# Side-chain choices for a nanobody against a DNA ligase BRCT domain

The surface this nanobody covers combines a helical stretch rich in acidic residues, a patch of hydrophobic side chains and a loop with exposed backbone groups. It belongs to the target, the BRCT domain of DNA ligase from Syntrophotalea carbinolica.

Target sequence: RSGGPLTGKSFVFTGSLTRFSRKQAQEMVERLGGRASGSVSKKTDCVVAGEAAGSKLEKARQLNIQILSEEEFLQMIDTLEEA

Starting nanobody sequence: QVQLQESGGGLVQPGGSLRLSCAASGFTFSAYGMSWVRQAPGEGREWVSSIRPRGSLTYYADSVKGRFTIARDNVKNTLYLLMDSLKSDDTAVYYCARFDLDRLRYDSWGQGTQVTVSS

Predicted complex (target, then binder):
């Protein structure tokens, strides 16, 4: 079957993640068809912010990109995997 | 036409309790995850709690775990936040928000209800 529920979706992780590593976060997104990138752009669908997030968070605000906490991100992943 | 309307806020003393409600209309409520998000004066919005469409799992920010309970009634199309052991740091406008899993964003917000915790 083509793609998963995050097909075509791009994520950026920023700040100090406390619940999982950046690699684990990337794998969570990729197994659902999405991708992680190192920089925020207007193509970014979601920024996941840990503690002490910096310039990527400010750029997300300027581009009106949805910002989620680590717990909100996990909720989203859990919901999509059970669908 | 999507409408979310919060109610139940007010002034309480520290240690007090409140129950917030959010009436939903104009969409299939049971198909959406819902969240409470709050905003204190001069601050950005802070996520508080989320609940899955069917209510099977609930999620809480560390700052409210053990004190707040999110619930939903999919027959009455109503979202709840039961707040116990309130602290002054909980003072904020509380918003009910709908999360769109296809767009990966909150796409609908209520007008908010004010909660003030003050002695």
């Amino acid at each position: 079957r083509s793609g998963g529920p995050l097909t075509g979706k791009s994520f950026v992780f920023t700040g100090s993640l406390t619940r999982f590593s950046r690699k684990q976060a990337q794998e969570m997104v990729e197994r659902l068809g999405g991708r992680a990138s190192g920089s925020v752009s207007k193509k970014t669908d979601c920024v996941v912010a840990g503690e002490a997030a910096g310039s990527k968070l400010e750029k997300a605000r300027q581009l009106n990109i949805q910002i989620l906490s680590e717990e909100e991100f996990l909720q989203m992943i859990d919901t999509l995997e059970e669908a | 036409q999507v409408q979310l309307q919060e109610s139940g806020g007010g002034l309480v003393q520290p240690g007090g309790s409140l129950r917030l409600s959010c009436a939903a209309s104009g969409f299939t409520f049971s198909a959406y995850g819902m969240s409470w998000v709050r905003q204190a004066p001069g601050e950005g919005r802070e996520w508080v709690s989320s609940i899955r469409p069917r209510g099977s799992l609930t999620y809480y920010a560390d700052s409210v775990k053990g004190r707040f309970t999110i619930a939903r009634d999919n027959v009455k199309n109503t979202l709840y936040l039961l707040m116990d052991s309130l602290k002054s740091d909980d003072t904020a406008v509380y918003y009910c928000a709908r999360f769109d899993l296809d767009r990966l964003r909150y796409d609908s917000w209520g007008q908010g209800t004010q909660v003030t915790v003050s002695s």

However plausible they seem, all structures and binding effects here are computed, not measured. Residues are numbered sequentially along each chain, without an antibody numbering scheme. Each step alters the parent, meaning the best design so far, and is compared with it. CDR1, CDR2 and CDR3 are the nanobody's binding loops.

## Step 1: R105S

Problem: Arg105, in the binder's CDR3, hydrogen-bonds to the backbone of target Asn64 and lies against target Gln66. What happens if it becomes serine?

Solution: The change is predicted to weaken binding greatly, and the parent stays. No reliable bound structure emerges, but serine is probably too short to reproduce arginine's contacts with this target loop.

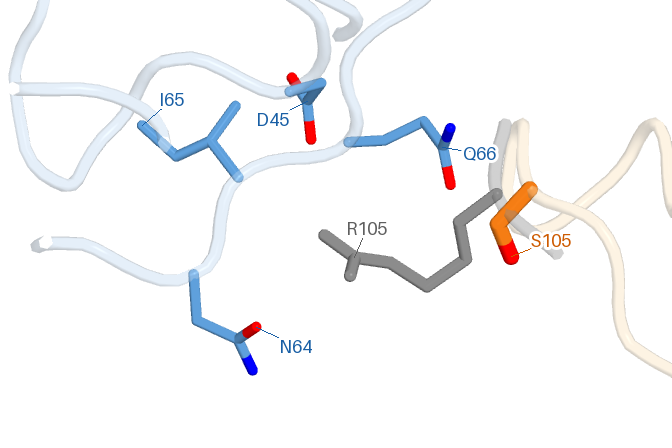
R105S near target Asp45, Asn64, Ile65 and Gln66, with the old side chain gray, the new one orange and target residues blue. Only one of the repeated predictions is pictured each time, with dashes for its possible hydrogen bonds; the text goes by what most predictions agree on, which may be fewer bonds.

## Step 2: L101W

Problem: Leu101 in CDR3 rests against target Thr79 and Leu80. How does a larger hydrophobic residue, tryptophan, fare here?

Solution: It scores below the parent and is dropped. The variant's placement on the target is uncertain. One possibility is that the broad, rigid indole cannot settle against the helix as leucine does.

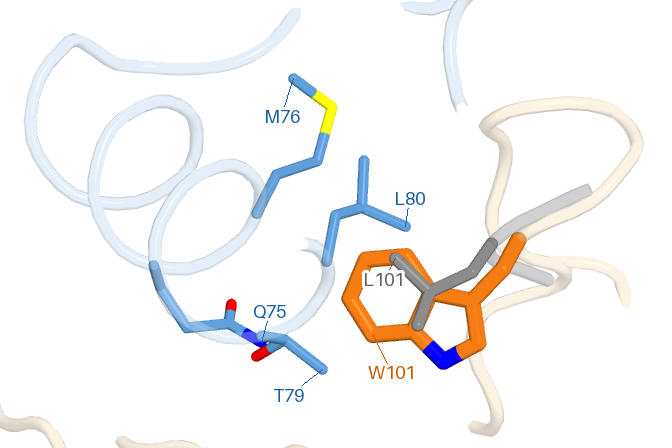
L101W beside target Gln75, Met76, Thr79 and Leu80.

## Step 3: D102E

Problem: Asp102 in CDR3 hydrogen-bonds through its backbone to target Lys9. Does lengthening it to glutamate matter?

Solution: The change is predicted to be neutral, and the parent keeps aspartate. Glu102 makes the same bond, which may explain the result: a main-chain contact need not depend on side-chain length.

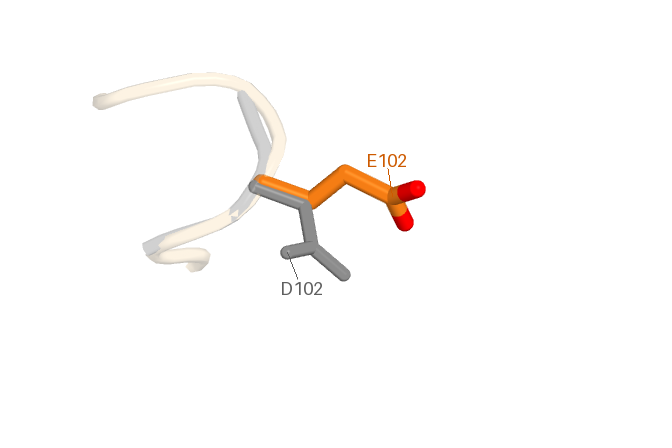
D102E, with no target residue near enough to draw.

## Step 4: R103E/Y106N

Problem: In CDR3, Arg103 only grazes target Lys9, while Tyr106 hydrogen-bonds to target Glu72 and, through its own backbone, to target Gln66. What follows from glutamate at 103 and asparagine at 106?

Solution: The calculation strongly disfavors the pair, so neither is kept. There is no dependable model of the complex. Asparagine may fall short of Glu72, and extra negative charge may suit an acidic surface poorly, but the effects cannot be separated.

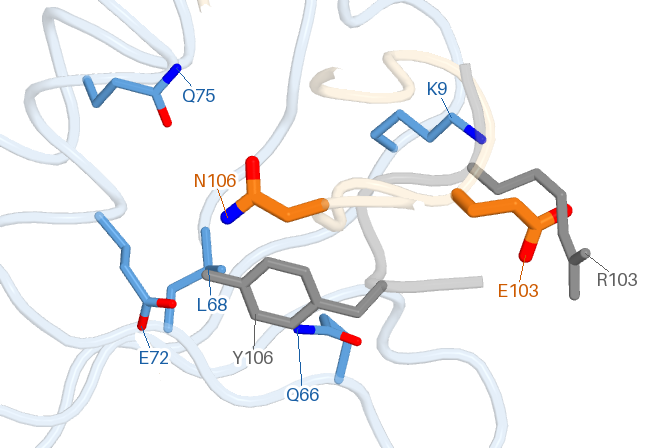
R103E/Y106N with target Lys9, Gln66, Leu68, Glu72 and Gln75.

## Step 5: R105N

Problem: Asparagine, like arginine, can donate hydrogen bonds. Can it stand in for binder Arg105 against target Gln66 and the backbone of Asn64?

Solution: This variant scores far below the parent and is set aside, with its binding geometry unresolved. A donor group alone seems insufficient, so arginine's reach or its charged tip probably matters.

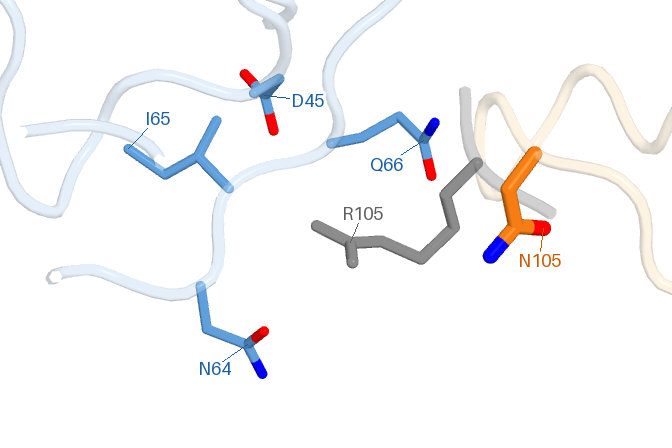
R105N beside target Asp45, Asn64, Ile65 and Gln66.

## Step 6: S50T

Problem: Ser50 in the binder's CDR2 sits against target Gln75. What does the extra methyl group of threonine do?

Solution: It is predicted to strengthen binding, and S50T enters the parent. Thr50 still meets Gln75. Elsewhere, the backbone of binder framework residue Asp62 gains a hydrogen bond to target Glu71, while binder Arg52 and Leu101 lose their packing against target Asp78 and Thr79, respectively. The branched side chain may seat the binder a little differently, though these mixed shifts do not clearly explain the gain.

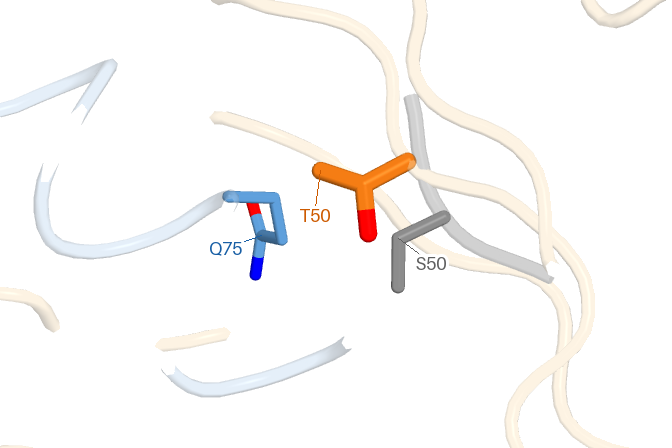
S50T next to target Gln75.

## Step 7: R105G

Problem: In the current parent, binder Arg105 leans on target Gln66. What is the effect of glycine, which gives CDR3 more freedom to bend?

Solution: Glycine is predicted to be highly deleterious, so arginine remains. The complex cannot be modelled with confidence. As with serine and asparagine, losing the long side chain is the likely cause, perhaps compounded by a looser loop.

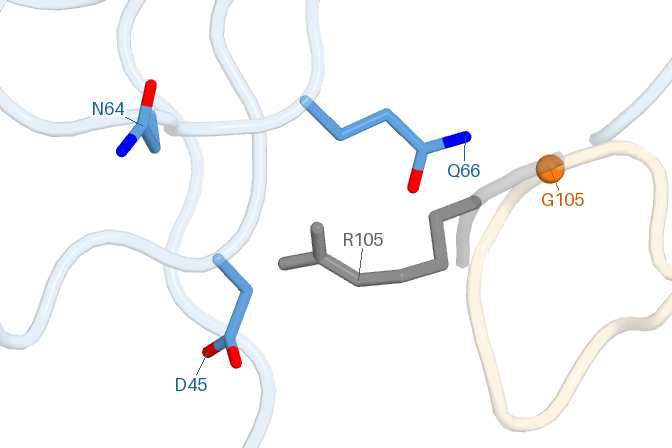
R105G with target Asp45, Asn64 and Gln66.

## Step 8: L57K

Problem: Leu57 in CDR2 makes only glancing contact with target Asp78 and Glu82. How does lysine compare?

Solution: Lysine is favored by the calculation, and L57K is carried forward. Lys57 forms a salt bridge with Asp78. A flexible, positively charged side chain plausibly makes use of an acidic patch that offers leucine little.

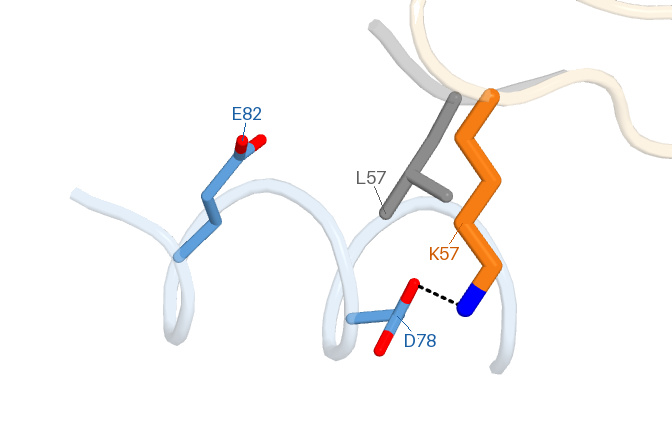
L57K beside target Asp78 and Glu82.

## Step 9: Y106K

Problem: Binder Tyr106 hydrogen-bonds to the acidic target residue Glu72, and its backbone bonds to target Gln66. What does lysine do in this position?

Solution: Here it is predicted to be very harmful, and tyrosine stays. No trustworthy pose is available to inspect. Opposite charge apparently cannot substitute for a rigid ring that holds a hydroxyl in place.

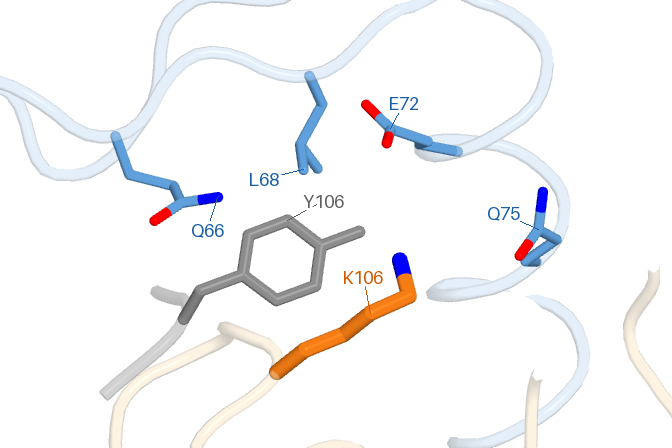
Y106K among target Gln66, Leu68, Glu72 and Gln75.

## Step 10: K57Y/F99M

Problem: Lys57 in CDR2 pairs with target Asp78, and Phe99 in CDR3 contacts target Leu68 and Met76. What if they become tyrosine and methionine, respectively?

Solution: Together they score far below the parent and are discarded. The bound arrangement is uncertain. Tyrosine cannot form the salt bridge, and methionine may cover the hydrophobic patch less well than a ring, so either or both could be responsible.

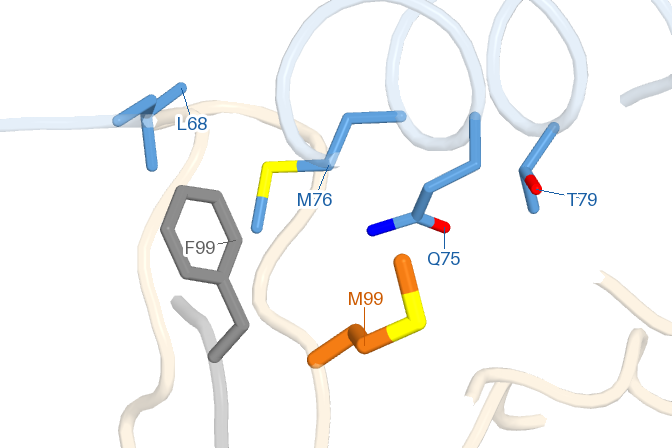
F99M with target Leu68, Gln75, Met76 and Thr79.

## Step 11: G33L/D102T

Problem: Gly33 in CDR1 has no consistent target contact, and Asp102 in CDR3 bonds through its backbone to target Lys9. How do leucine at 33 and threonine at 102 fare?

Solution: The combination is predicted to be beneficial, and both changes join the parent. Leu33 reaches target Thr79, Thr102 keeps the backbone bond, and binder Leu104 now also touches target Cys46. Added packing is a reasonable explanation, but neither change is tested alone, so the credit belongs to the pair.

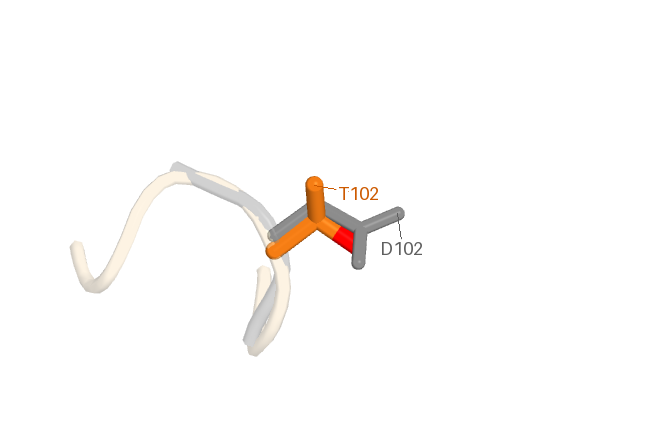
D102T, with no target residue within drawing range.

## Step 12: Y106R

Problem: Binder Tyr106 still bonds to target Gln66 and Glu72. Can arginine, with its flat, charged end group, take its place?

Solution: Arginine is predicted to weaken binding sharply and is not kept. It preserves the backbone bond to Gln66 and forms a salt bridge with Glu72, while CDR2 gains contacts with target Gln75, Asp78 and Thr79. In the binder's framework, however, Trp47 loses its packing on Glu72, and Asp62 loses its salt bridge to target Arg19 and its backbone bond to target Glu71. The new charge pair may come at the expense of the neighboring fit.

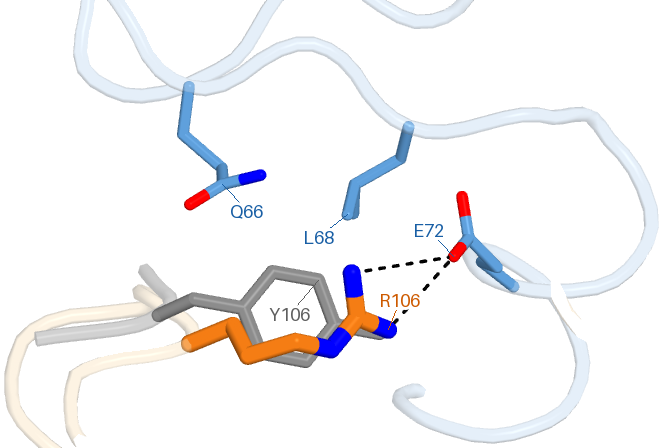
Y106R beside target Gln66, Leu68 and Glu72.

## Step 13: T50Q/R105Y

Problem: Binder Thr50 touches target Gln75, while binder Arg105 engages target Gln66 and the backbone of Asn64. What comes of glutamine at 50 with tyrosine at 105?

Solution: The pair is heavily disfavored by the calculation, leaving the parent in place and no convincing pose. The earlier replacements of Arg105 suggest that its loss could suffice, although glutamine might also crowd position 50.

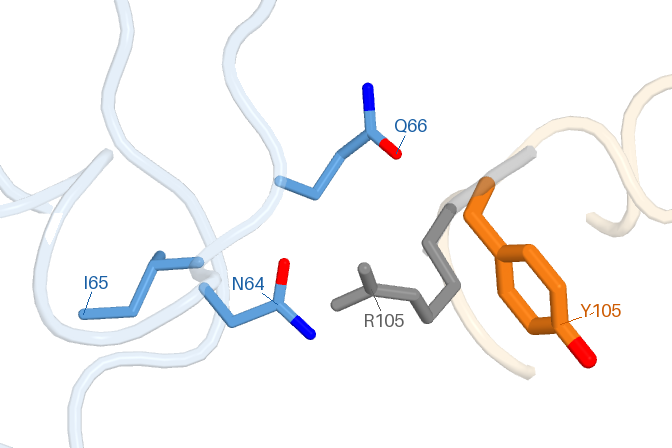
R105Y near target Asn64, Ile65 and Gln66.

## Step 14: R52Y/K57D

Problem: In CDR2, Arg52 forms salt bridges with target Asp78 and Glu82, bonds to the backbone of Asp78 and lies against Glu82. Binder Lys57 also pairs with Asp78. What happens with tyrosine at 52 and aspartate at 57?

Solution: These changes are predicted to be severely deleterious and are dropped. Although the new contacts are unclear, removing both positive charges and adding a negative one probably turns attraction to the acidic helix into repulsion. Each change's share is unknown.

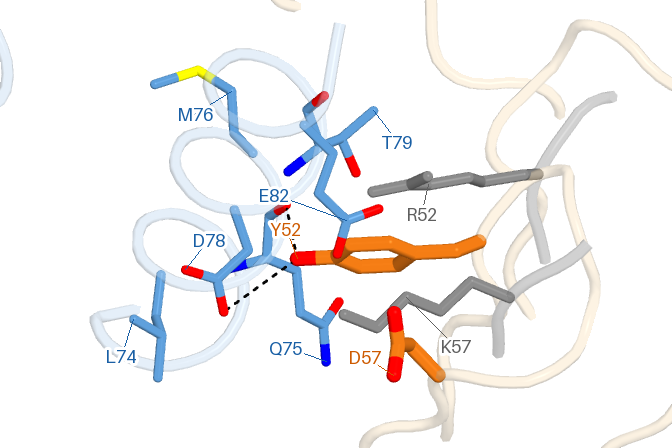
R52Y/K57D with target residues including Gln75, Asp78, Thr79 and Glu82.

## Step 15: Y59Q

Problem: Tyr59 in CDR2 lies across target Gln75 and Asp78 and hydrogen-bonds to target Asp78 and Thr79. How does glutamine, polar but more flexible, compare?

Solution: Glutamine scores far below tyrosine, which stays. Gln59 retains only the packing on Gln75. Binder Arg52 gains packing on Asp78, but binder Asp62 loses its bond to target Glu71, and binder Leu104 its contact with target Cys46. Tyrosine's ring likely supplies both a contact surface and the reach for hydrogen bonding.

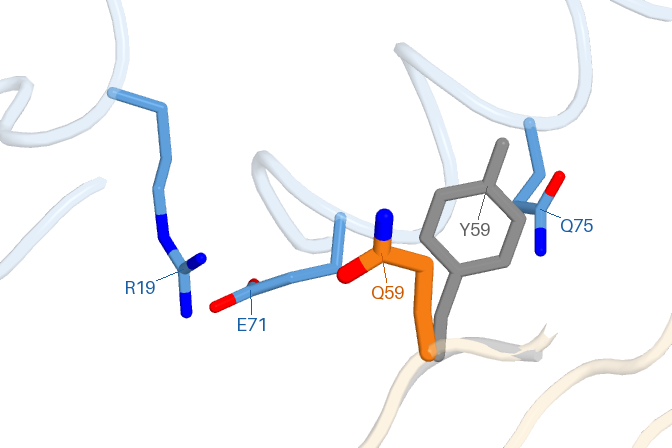
Y59Q near target Arg19, Glu71 and Gln75, with the old binder superimposed on the new pose.

## Step 16: L104W

Problem: Leu104 in CDR3 nestles among target Leu6, Lys9, Phe11 and Cys46. What does tryptophan do in this mostly hydrophobic site?

Solution: It is predicted to be very harmful, so leucine is retained. Trp104 loses Lys9 but keeps the others and also reaches target Leu68, Phe73, Met76, Ile77 and Leu80. These broader contacts do not explain the outcome. The indole may fit only with strain, so touching more residues need not mean fitting better.

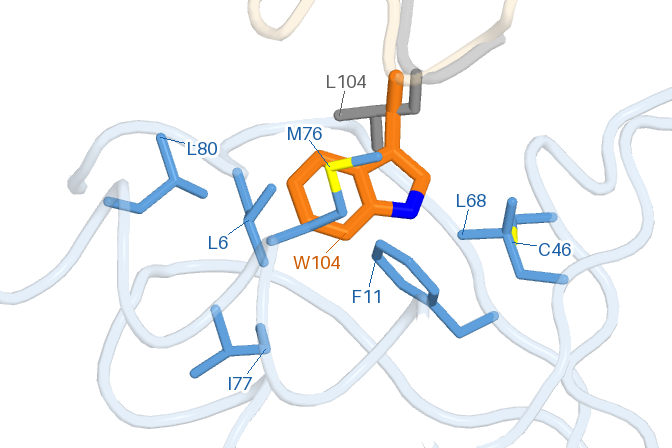
L104W among target Leu6, Phe11, Cys46, Leu68, Met76, Ile77 and Leu80.

## Step 17: Y59N

Problem: Binder Tyr59 spans target Gln75, Asp78 and Thr79. What is the effect of the short amide asparagine?

Solution: The calculation disfavors it, and the parent is unchanged. Asn59 instead touches target Glu71 and bonds to its backbone. Binder Lys57 gains a backbone bond to Gln75, while binder Asp62 loses its bond to Glu71. The new contacts may partly offset the loss of tyrosine's, making asparagine less costly than glutamine.

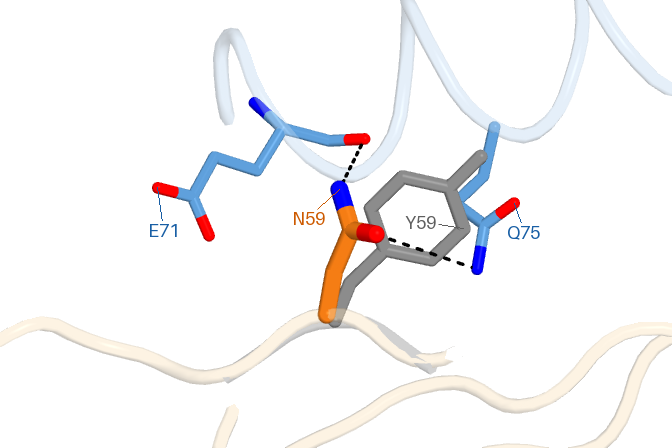
Y59N near target Glu71 and Gln75, with the old binder overlaid on the new pose.

## Step 18: Y59I

Problem: Binder Tyr59 combines packing on the target helix with hydrogen bonds to its Asp78 and Thr79. How does purely hydrophobic isoleucine fare?

Solution: Isoleucine is predicted to weaken binding and is not adopted. It rests on target Glu71 and Gln75, but its side chain cannot hydrogen-bond. Binder Leu33 and Arg52 gain packing, though Arg52 loses its bond to the Asp78 backbone. Packing alone seems unable to replace tyrosine's polar contacts.

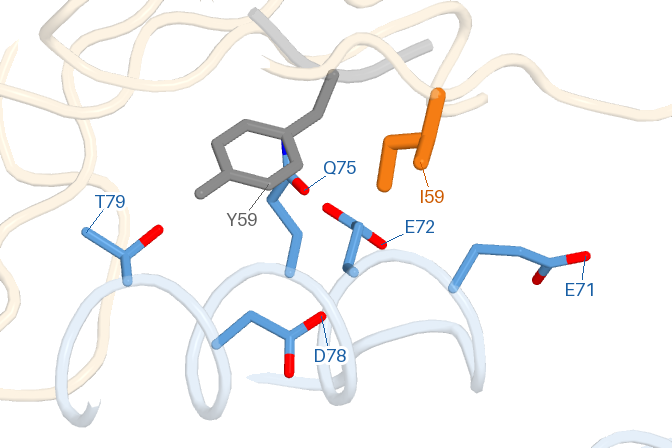
Y59I with target Glu71, Glu72, Gln75, Asp78 and Thr79.

## Step 19: Y59N/Y106W

Problem: Binder Tyr59 bonds to target Asp78 and Thr79, and binder Tyr106 to target Gln66 and Glu72. What results from asparagine at 59 with tryptophan at 106?

Solution: The variant scores far below the parent and is rejected, with no well-defined complex. Y59N alone costs less, which suggests that Y106W adds harm in this pairing, perhaps because tryptophan is bulkier and lacks the hydroxyl.

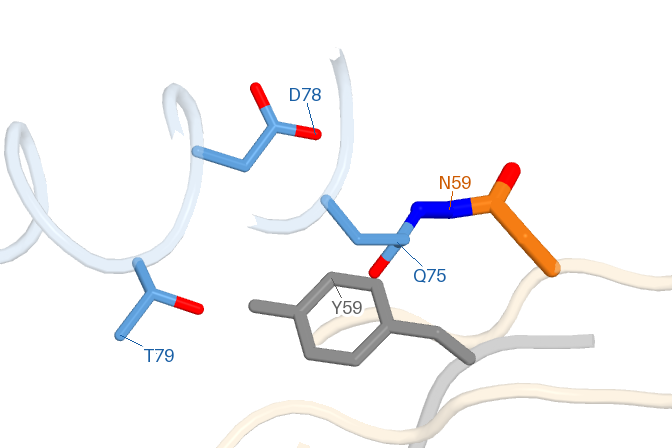
Y59N beside target Gln75, Asp78 and Thr79.

## The resulting design

The best design overall is that of step 11. It carries G33L/S50T/L57K/D102T, scores far above the starting nanobody and has a confidently predicted interface.

Final sequence: QVQLQESGGGLVQPGGSLRLSCAASGFTFSAYLMSWVRQAPGEGREWVSTIRPRGSKTYYADSVKGRFTIARDNVKNTLYLLMDSLKSDDTAVYYCARFDLTRLRYDSWGQGTQVTVSS

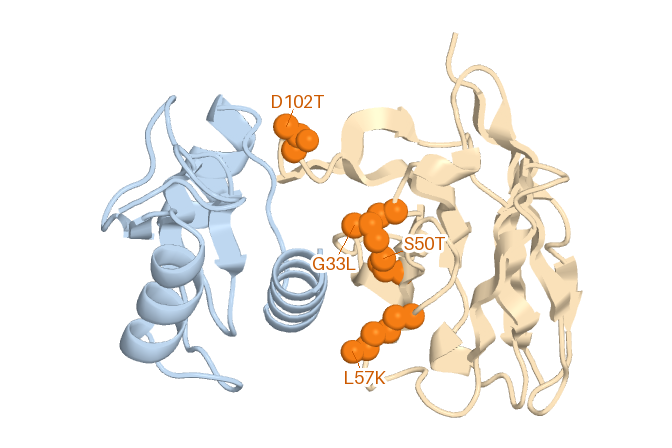
The whole final complex, with the target pale blue, the binder pale orange and side chains that differ from the start as orange spheres.

## What this target wants from a binder

Along the acidic helix, the predictions favor positive charge: binder Arg52 facing target Asp78 and Glu82, and binder Lys57 facing Asp78. Nearby, they favor tyrosine at binder position 59 for combined packing and hydrogen bonding, and threonine at 50 against target Gln75. Binder Leu33 touches target Thr79 and is favored together with Thr102, whose contact runs through its backbone. Framework Trp47 and Asp62 extend the interface over target Glu71, Glu72 and Arg19.

In CDR3, the predictions favor Arg105 against target Asn64 and Gln66, and Tyr106 linking target Gln66 and Glu72. Leucines at 101 and 104, alongside binder Phe99, cover the hydrophobic patch.

The calculation argues against tryptophan at 101 or 104, short side chains at 105, positive charge at 106, amides or isoleucine at 59, and stripping the positive charges from CDR2. Added bulk or a new salt bridge is best judged by what happens to the whole interface.